# Mutating a minibinder against a Ktedonobacter EVE domain protein

The starting design was a helical minibinder of 77 residues, modelled against an EVE domain-containing protein from Ktedonobacter. All structures and outcomes here were computed, and none was measured in an experiment.

Target sequence: MYIPTYWLKLYTEETWQEFLNNARGEISGFHESRWSIVQQVRPGDYLICYLTGVSRLIGILEVVSEAFEDSTPIWKNEVFPCRLKVKPVIRLTPETGVPIKHLRDQLTIFENRNNPRAWIGHVRASPAKWETSDGEVIVAALKEAQKNPVIRPLTKRRETSKSQSST

Starting design: NQQEQEELEELEEAARRLKRLMRAYGFTYEQGARSFRAYREDNPELFENPSVRELYDRIYRRLQRLAEEERRRRRRQ

Co-folded model of the target and the binder:
Amino acid sequence: MYIPTYWLKLYTEETWQEFLNNARGEISGFHESRWSIVQQVRPGDYLICYLTGVSRLIGILEVVSEAFEDSTPIWKNEVFPCRLKVKPVIRLTPETGVPIKHLRDQLTIFENRNNPRAWIGHVRASPAKWETSDGEVIVAALKEAQKNPVIRPLTKRRETSKSQSST
Amino acid sequence: NQQEQEELEELEEAARRLKRLMRAYGFTYEQGARSFRAYREDNPELFENPSVRELYDRIYRRLQRLAEEERRRRRRQ
């Protein structure tokens, strides 16, 4: 029996919008340096969509293909040629996304009590494998947010995670 | 002081953005009140300013009043 793996996927506001507009929400892409890790992702796995800059969880995508290389332009500022075909499981918006810190008591990425910033290492690069229990907590939280949405405006003084170039 | 004035202006801008987004998403006043409360919970440092707290309370009470009127209308229909 295959147990799906949850993989972190980083987006900026811009690359999320380009994913929706230019890939019709069906192609996720990664920097060429991540090829070996992207090849480990299997159909039936999930991508946890994380919006950098505002530290919000904004979606769950199901992977529906093996990794493939494609340089067809989708994103304005970078090609992201390591690609997966995906379909939506849960899709919020940047404004209705769930702040990841709201889940700090439930996610293993926050278990390092000696360093309150240690969780940031878990959202630095994508794809990154996350614990199945964390994926399940996030699915439940995103389903609740979809059913009972809260709007959080994008502010001018949003805190910036150190970004890696990724879609 | 200038910092406190900037903080008050920040709340005013957040409230305007929330109002626009509520309209765009078709939110009820109850959903809007929940969202405005979430803003306060997400920005506790801003609410150390008494003027910010006072303006927030005024707007929030208005949203709650509108939410109650909205609920009464739905029950009649």

The binder lay along a target loop. From its first helix, Leu18 packed against the target's Ile151, and Leu21 against Glu95, Ile151 and Pro153. Arg17 rested on Pro153 and hydrogen-bonded to the backbone of Leu154. Tyr25 hydrogen-bonded to Thr93 and Glu95 while touching Thr93, Thr96 and Ile151.

Phe27, in the binder's following loop, covered the target's Pro149 and Ile151. On the second helix, Ser35 packed on Ile151 and hydrogen-bonded to its backbone, while Asp42 made a hydrogen bond to His102 and a salt bridge with Arg152.

Each round mutated the best design so far, called the reference, and was compared with it. Mutated positions always belong to the binder.

## Round 1: leucine 21 to isoleucine, phenylalanine 27 to tryptophan

With Ile21 and Trp27, the design was expected to be a much weaker binder. Both original residues had packed on the target's Ile151, and the variant had no reliable pose. Tryptophan's larger ring may have crowded the loop, but the two effects could not be separated.

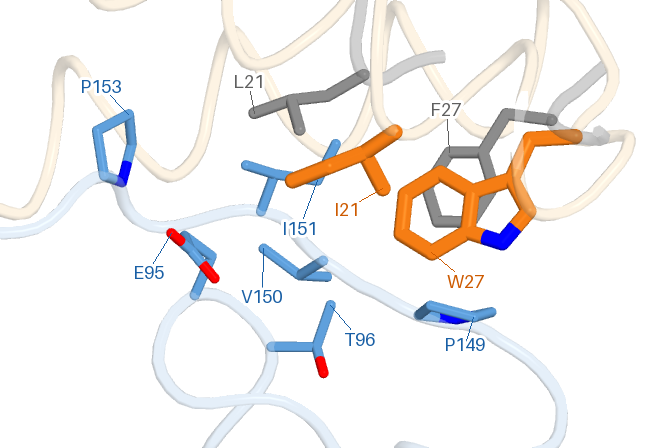
Leucine 21 to isoleucine and phenylalanine 27 to tryptophan near Glu95, Pro149, Ile151 and Pro153, with old side chains gray, new ones orange and target residues blue. The close-ups each come from a single predicted structure, whose polar contacts are dashed; the text counts only contacts that most of the models share.

## Round 2: phenylalanine 27 to aspartate, aspartate 42 to glutamate

Asp27 and Glu42 were expected to make a far weaker binder. No dependable complex emerged. Glutamate preserved the charge that had faced the target's Arg152, whereas aspartate replaced a ring covering Pro149 and Ile151 with a charge that is costly to bury, making it the likelier cause.

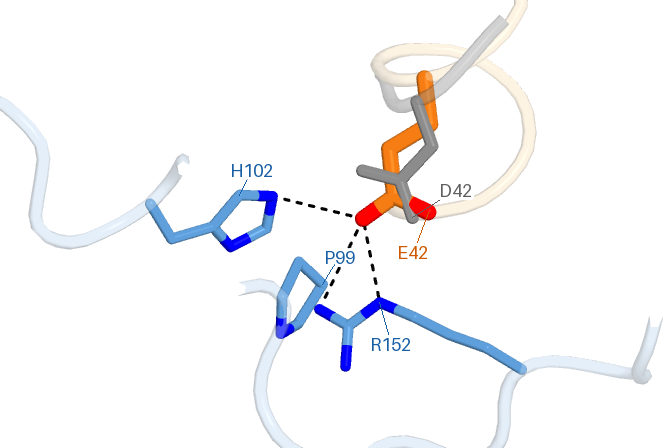
Aspartate 42 to glutamate, with the target's His102 and Arg152.

## Round 3: leucine 21 to isoleucine, alanine 38 to glycine

The variant carrying Ile21 and Gly38 was expected to bind much more weakly. Its placement was uncertain. Ala38 had only grazed the target's Val150 and Arg152, but glycine tends to destabilize helices and may have loosened the second one.

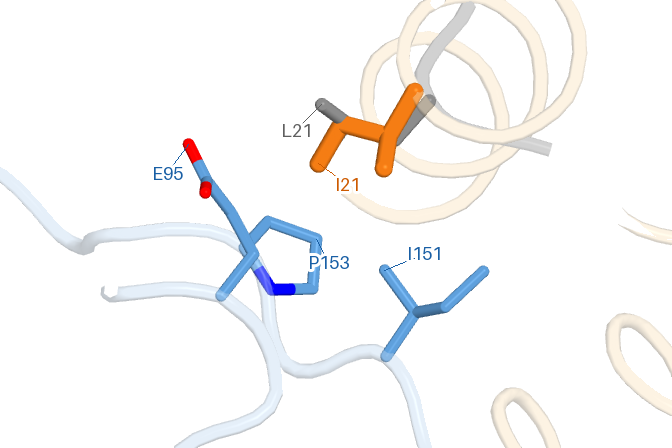
Leucine 21 to isoleucine beside the target's Glu95, Ile151 and Pro153.

## Round 4: glutamate 10 to leucine, serine 35 to leucine

Leucines at 10 and 35 gave what was expected to be a much weaker binder. It could not be positioned with confidence. Glu10 had merely brushed the target's Arg157, so the more plausible cost was losing Ser35's hydrogen bond to the Ile151 backbone, which leucine's side chain cannot make.

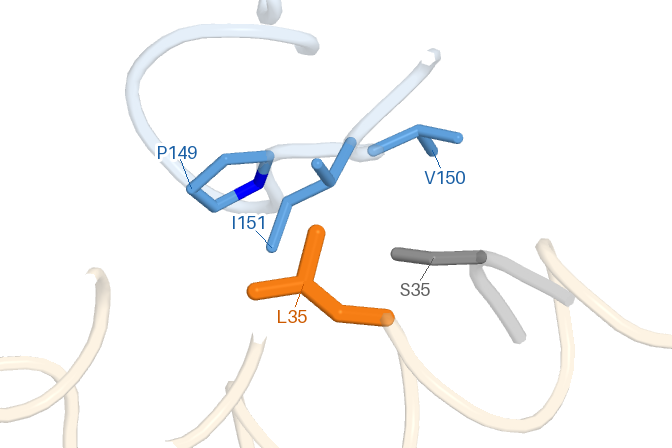
Serine 35 to leucine near the target's Pro149, Val150 and Ile151.

## Round 5: leucine 21 to histidine, methionine 22 to arginine

With His21 and Arg22, a far weaker binder was expected. His21 kept leucine's partners, and Arg22, like methionine, hardly reached the target's Ile151. Elsewhere, Leu18 gained contact with Pro153 and Phe27 with Thr96, while Asp42 lost its bond to His102. These shifts explained little, though polar side chains may have suited the hydrophobic patch poorly.

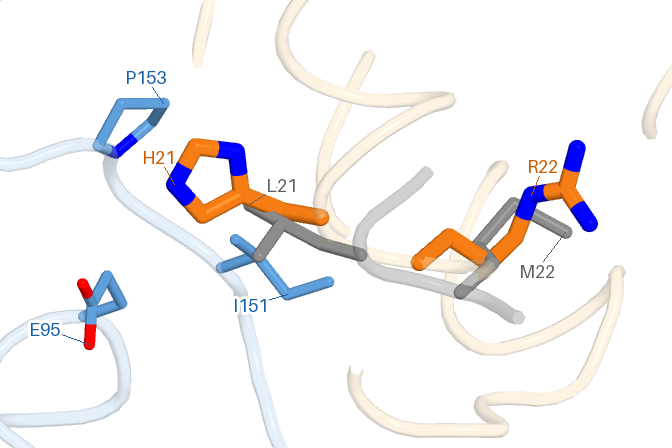
Leucine 21 to histidine and methionine 22 to arginine, with the target's Glu95, Ile151 and Pro153.

## Round 6: leucine 18 to methionine, serine 35 to aspartate

The Met18 and Asp35 design was expected to be a weaker binder. Met18 reached the target's Pro153 as well as Ile151. Asp35 retained a hydrogen bond to the Ile151 backbone but packed on Val150 instead. Tyr25 lost its Thr93 packing and Glu95 hydrogen bond, which, with a charge beside nonpolar residues, may have outweighed the added contact.

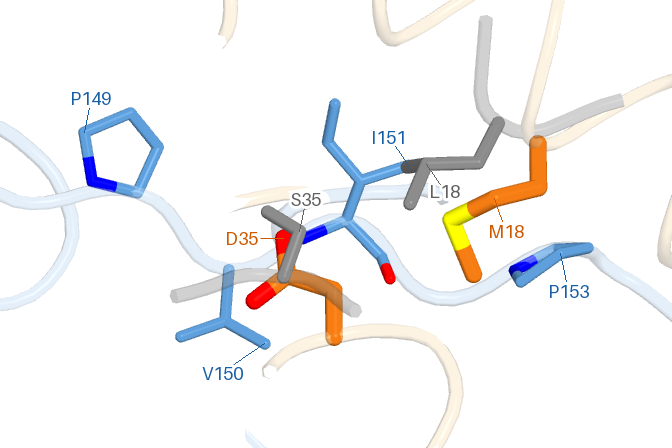
Serine 35 to aspartate and leucine 18 to methionine along the target's Val150, Ile151 and Pro153.

## Round 7: arginine 17 to histidine, aspartate 42 to leucine

His17 and Leu42 together were expected to yield a much weaker binder. No trustworthy pose remained. Arg17 had engaged the target's Pro153 and Leu154, but the chemistry pointed more to Leu42, which could neither pair with Arg152 nor hydrogen-bond to His102.

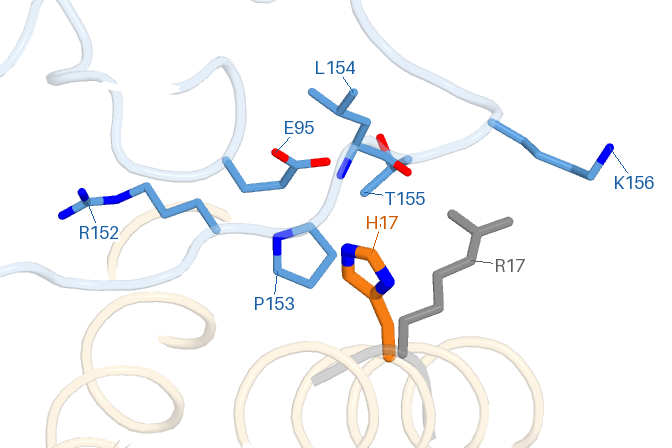
Arginine 17 to histidine, overlaid on the earlier pose near the target's Pro153 and Leu154.

## Round 8: tyrosine 25 to histidine, phenylalanine 27 to tryptophan

This pairing of His25 and Trp27 was expected to be a far weaker binder. The model found no convincing arrangement. Histidine might have been too short to reproduce tyrosine's bonds to the target's Thr93 and Glu95, and tryptophan might again have been too bulky.

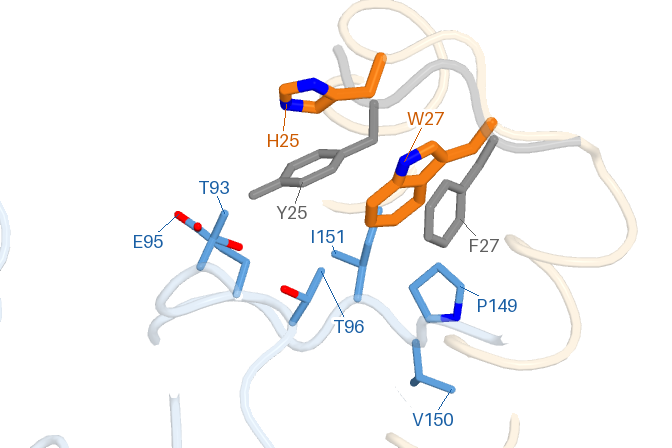
Phenylalanine 27 to tryptophan and tyrosine 25 to histidine, overlaid on the earlier pose by the target's Thr93, Glu95, Pro149 and Ile151.

## Round 9: arginine 17 to glutamine, phenylalanine 27 to isoleucine

With Gln17 and Ile27, the expectation was a much weaker binder. Gln17 stayed on the target's Pro153 without bonding to Leu154, and Ile27 held Ile151 but lost Pro149. Spanning that loop may have required a flat ring as well as hydrophobicity.

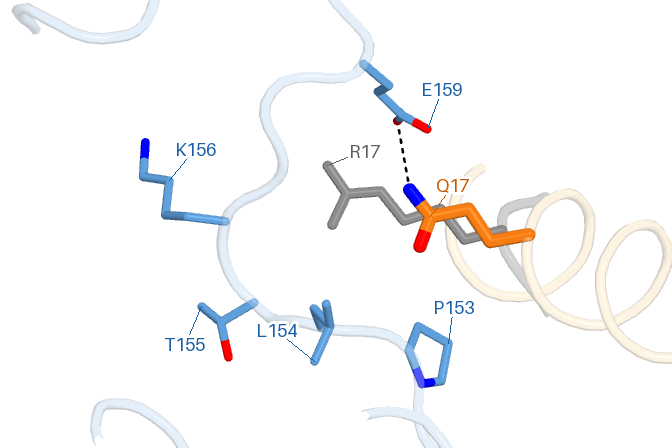
Arginine 17 to glutamine near the target's Pro153 and Leu154.

## Round 10: glutamate 10 to proline, tyrosine 25 to aspartate

Pro10 and Asp25 were expected to produce a far weaker binder. The pose was unreliable, and either mutation could have been responsible. Proline disrupts helices, while aspartate removed tyrosine's ring and brought a negative charge toward the target's Glu95.

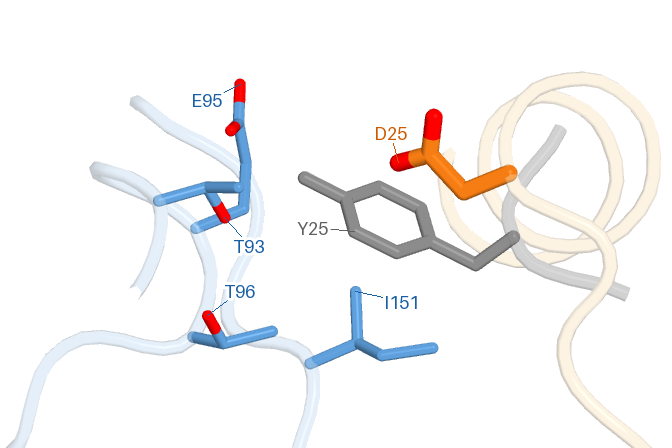
Tyrosine 25 to aspartate, with the target's Thr93, Glu95, Thr96 and Ile151.

## Round 11: arginine 17 to alanine, arginine 34 to methionine

The design with Ala17 and Met34 was expected to bind about as well as the reference, which stayed in place. Ala17 still touched the target's Pro153 but lost the Leu154 hydrogen bond, and Met34 gave up arginine's faint contact with Pro149. That bond therefore seemed dispensable, casting more suspicion on Leu42 and Ile27 in rounds 7 and 9.

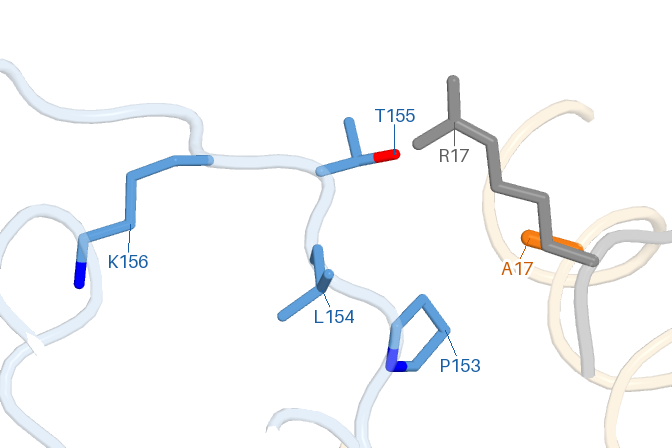
Arginine 17 to alanine beside the target's Pro153 and Leu154.

## Round 12: arginine 34 to lysine, aspartate 42 to proline

From Lys34 and Pro42, a much weaker binder was expected. No credible pose was found. Lysine was a mild change at a marginal contact, whereas proline removed the charge facing the target's Arg152 and may have distorted the helix.

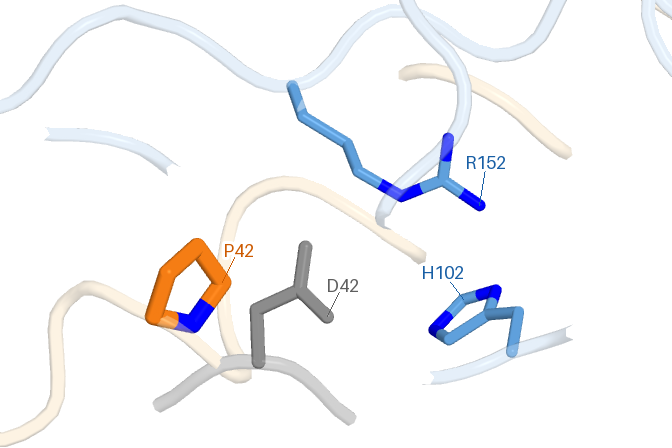
Aspartate 42 to proline, with the target's His102 and Arg152.

## Round 13: arginine 17 to phenylalanine, tyrosine 25 to arginine

The Phe17 and Arg25 variant was expected to be a far weaker binder. Phe17 packed on the target's Glu95 and Pro153, Arg25 formed a salt bridge with Glu95, and the binder's Tyr39 gained contact with Pro153 as Leu21 lost it. The new interactions apparently could not replace tyrosine's packing and hydrogen bonds.

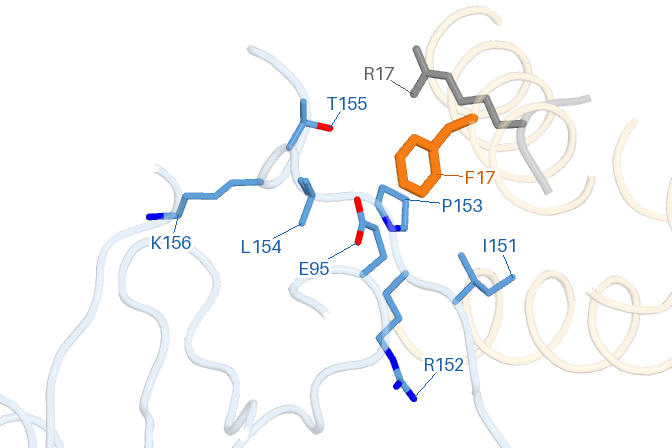
Arginine 17 to phenylalanine near the target's Glu95, Pro153 and Leu154.

## Round 14: tyrosine 25 to alanine, glutamate 69 to arginine

Ala25 with Arg69 was expected to give a much weaker binder. Ala25 scarcely reached the target's Ile151, and Arg17 lost its bond to Leu154. Position 69, on the fourth helix, had no lasting target contact before or after, so the missing tyrosine was the likelier explanation.

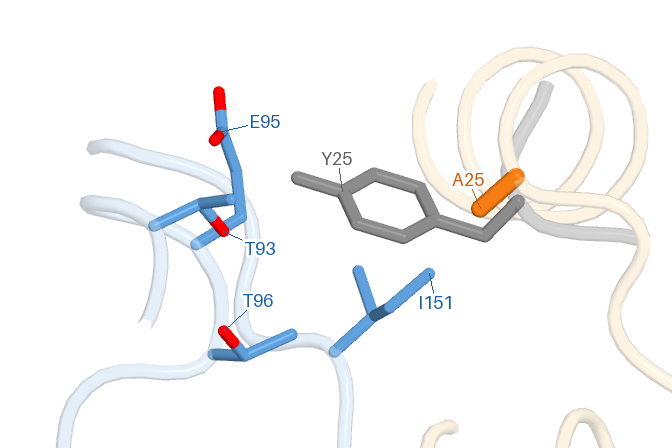
Tyrosine 25 to alanine, with the target's Thr93, Glu95, Thr96 and Ile151.

## Round 15: leucine 21 to isoleucine, glutamine 31 to valine

With Ile21 and Val31, the design was expected to be a stronger binder, and it became the reference. On the second helix, Gln31 had only skimmed the target's Pro149, whereas Val31 packed on Pro149 and Ile151. Ile21 kept Ile151 and Pro153 but left Glu95. The binder's Arg34 gained Asn148, while Arg17 lost its Leu154 bond and Tyr25 left Thr93.

Since Ile21 had also appeared in variants predicted to be far weaker, valine's nonpolar packing was the more plausible benefit, although it was never tested alone.

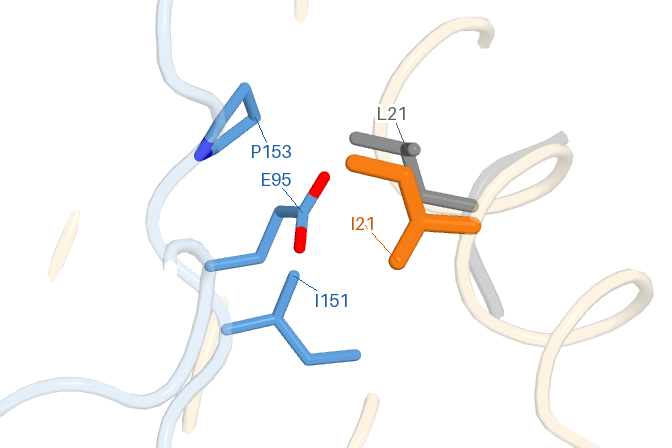
Leucine 21 to isoleucine by the target's Glu95, Ile151 and Pro153, with the old binder overlaid on the new pose.

## Round 16: tyrosine 25 to leucine, aspartate 42 to glutamine

Leu25 and Gln42 were expected to make a much weaker binder than the new reference. The variant had no well-defined pose. Tyr25 no longer held a steady target contact in the reference, but Asp42 still paired with the target's Arg152, a salt bridge that neutral glutamine could not form.

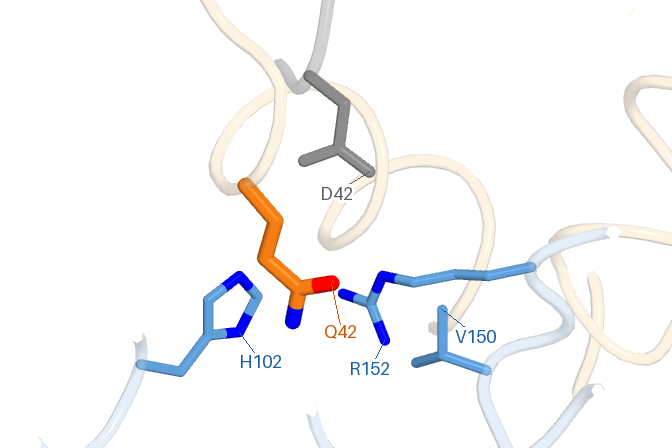
Aspartate 42 to glutamine, overlaid on the earlier pose near the target's His102 and Arg152.

## Round 17: alanine 24 to leucine, aspartate 42 to glutamate

The Leu24 and Glu42 variant was expected to be a stronger binder and took over as the reference. Glu42 maintained the salt bridge with the target's Arg152, and position 24 made no stable target contact either way. These contacts did not explain the gain, though glutamate's longer reach or greater helix preference may have helped.

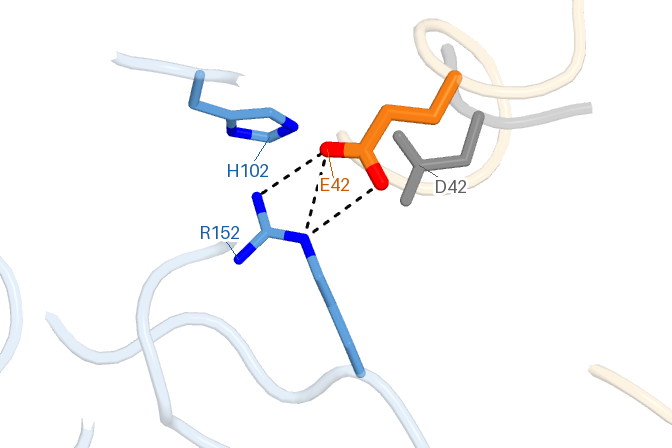
Aspartate 42 to glutamate beside the target's His102 and Arg152.

## Round 18: phenylalanine 27 to serine, arginine 34 to tryptophan

With Ser27 and Trp34, a far weaker binder was expected. In the reference, Phe27 covered the target's Thr96, Pro149 and Ile151, while Arg34 packed on Asn148 and Val150 and hydrogen-bonded to the Pro149 backbone. The variant shifted position: Ser27 grazed Pro73 and Lys76, Trp34 packed on Glu32 and Val79 and hydrogen-bonded to Ser71, and Val31 left Pro149. Removing both anchors probably released the loop.

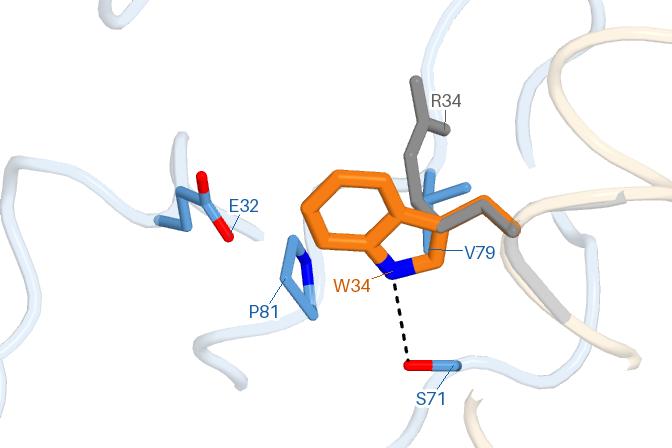
Arginine 34 to tryptophan near the target's Glu32, Ser71 and Val79, with the old binder overlaid on the new pose.

## The final design

The best design came from round 17 and carried Ile21, Leu24, Val31 and Glu42. It had a confidently modelled interface and was expected to be a stronger binder than the start.

Final design: NQQEQEELEELEEAARRLKRIMRLYGFTYEVGARSFRAYREENPELFENPSVRELYDRIYRRLQRLAEEERRRRRRQ

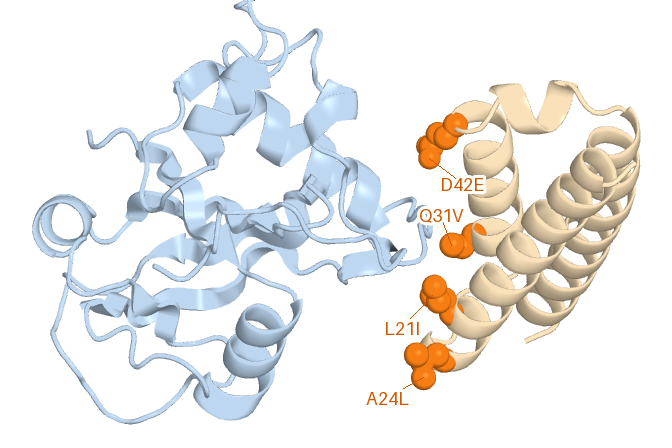
The final complex, with the target pale blue, the binder pale orange and side chains that differ from the start as orange spheres.

## What this target wants

The predictions favored hydrophobic cover for the target's Pro149, Ile151 and Pro153, supplied by the binder's Leu18, Ile21, Phe27 and Val31. Around that core, they favored a small hydrogen-bonding serine at 35 for the Ile151 backbone and an acidic residue at 42 facing Arg152. Arg34 also gripped the loop in the final design, while position 17 tolerated alanine in the starting one.

The predictions argued against replacing Phe27, removing the charge at 42, placing leucine or aspartate at 35, or introducing proline or glycine into the helices. They also favored keeping Tyr25, although its target contacts had faded. Because mutations always came in pairs, each of these preferences remained an inference.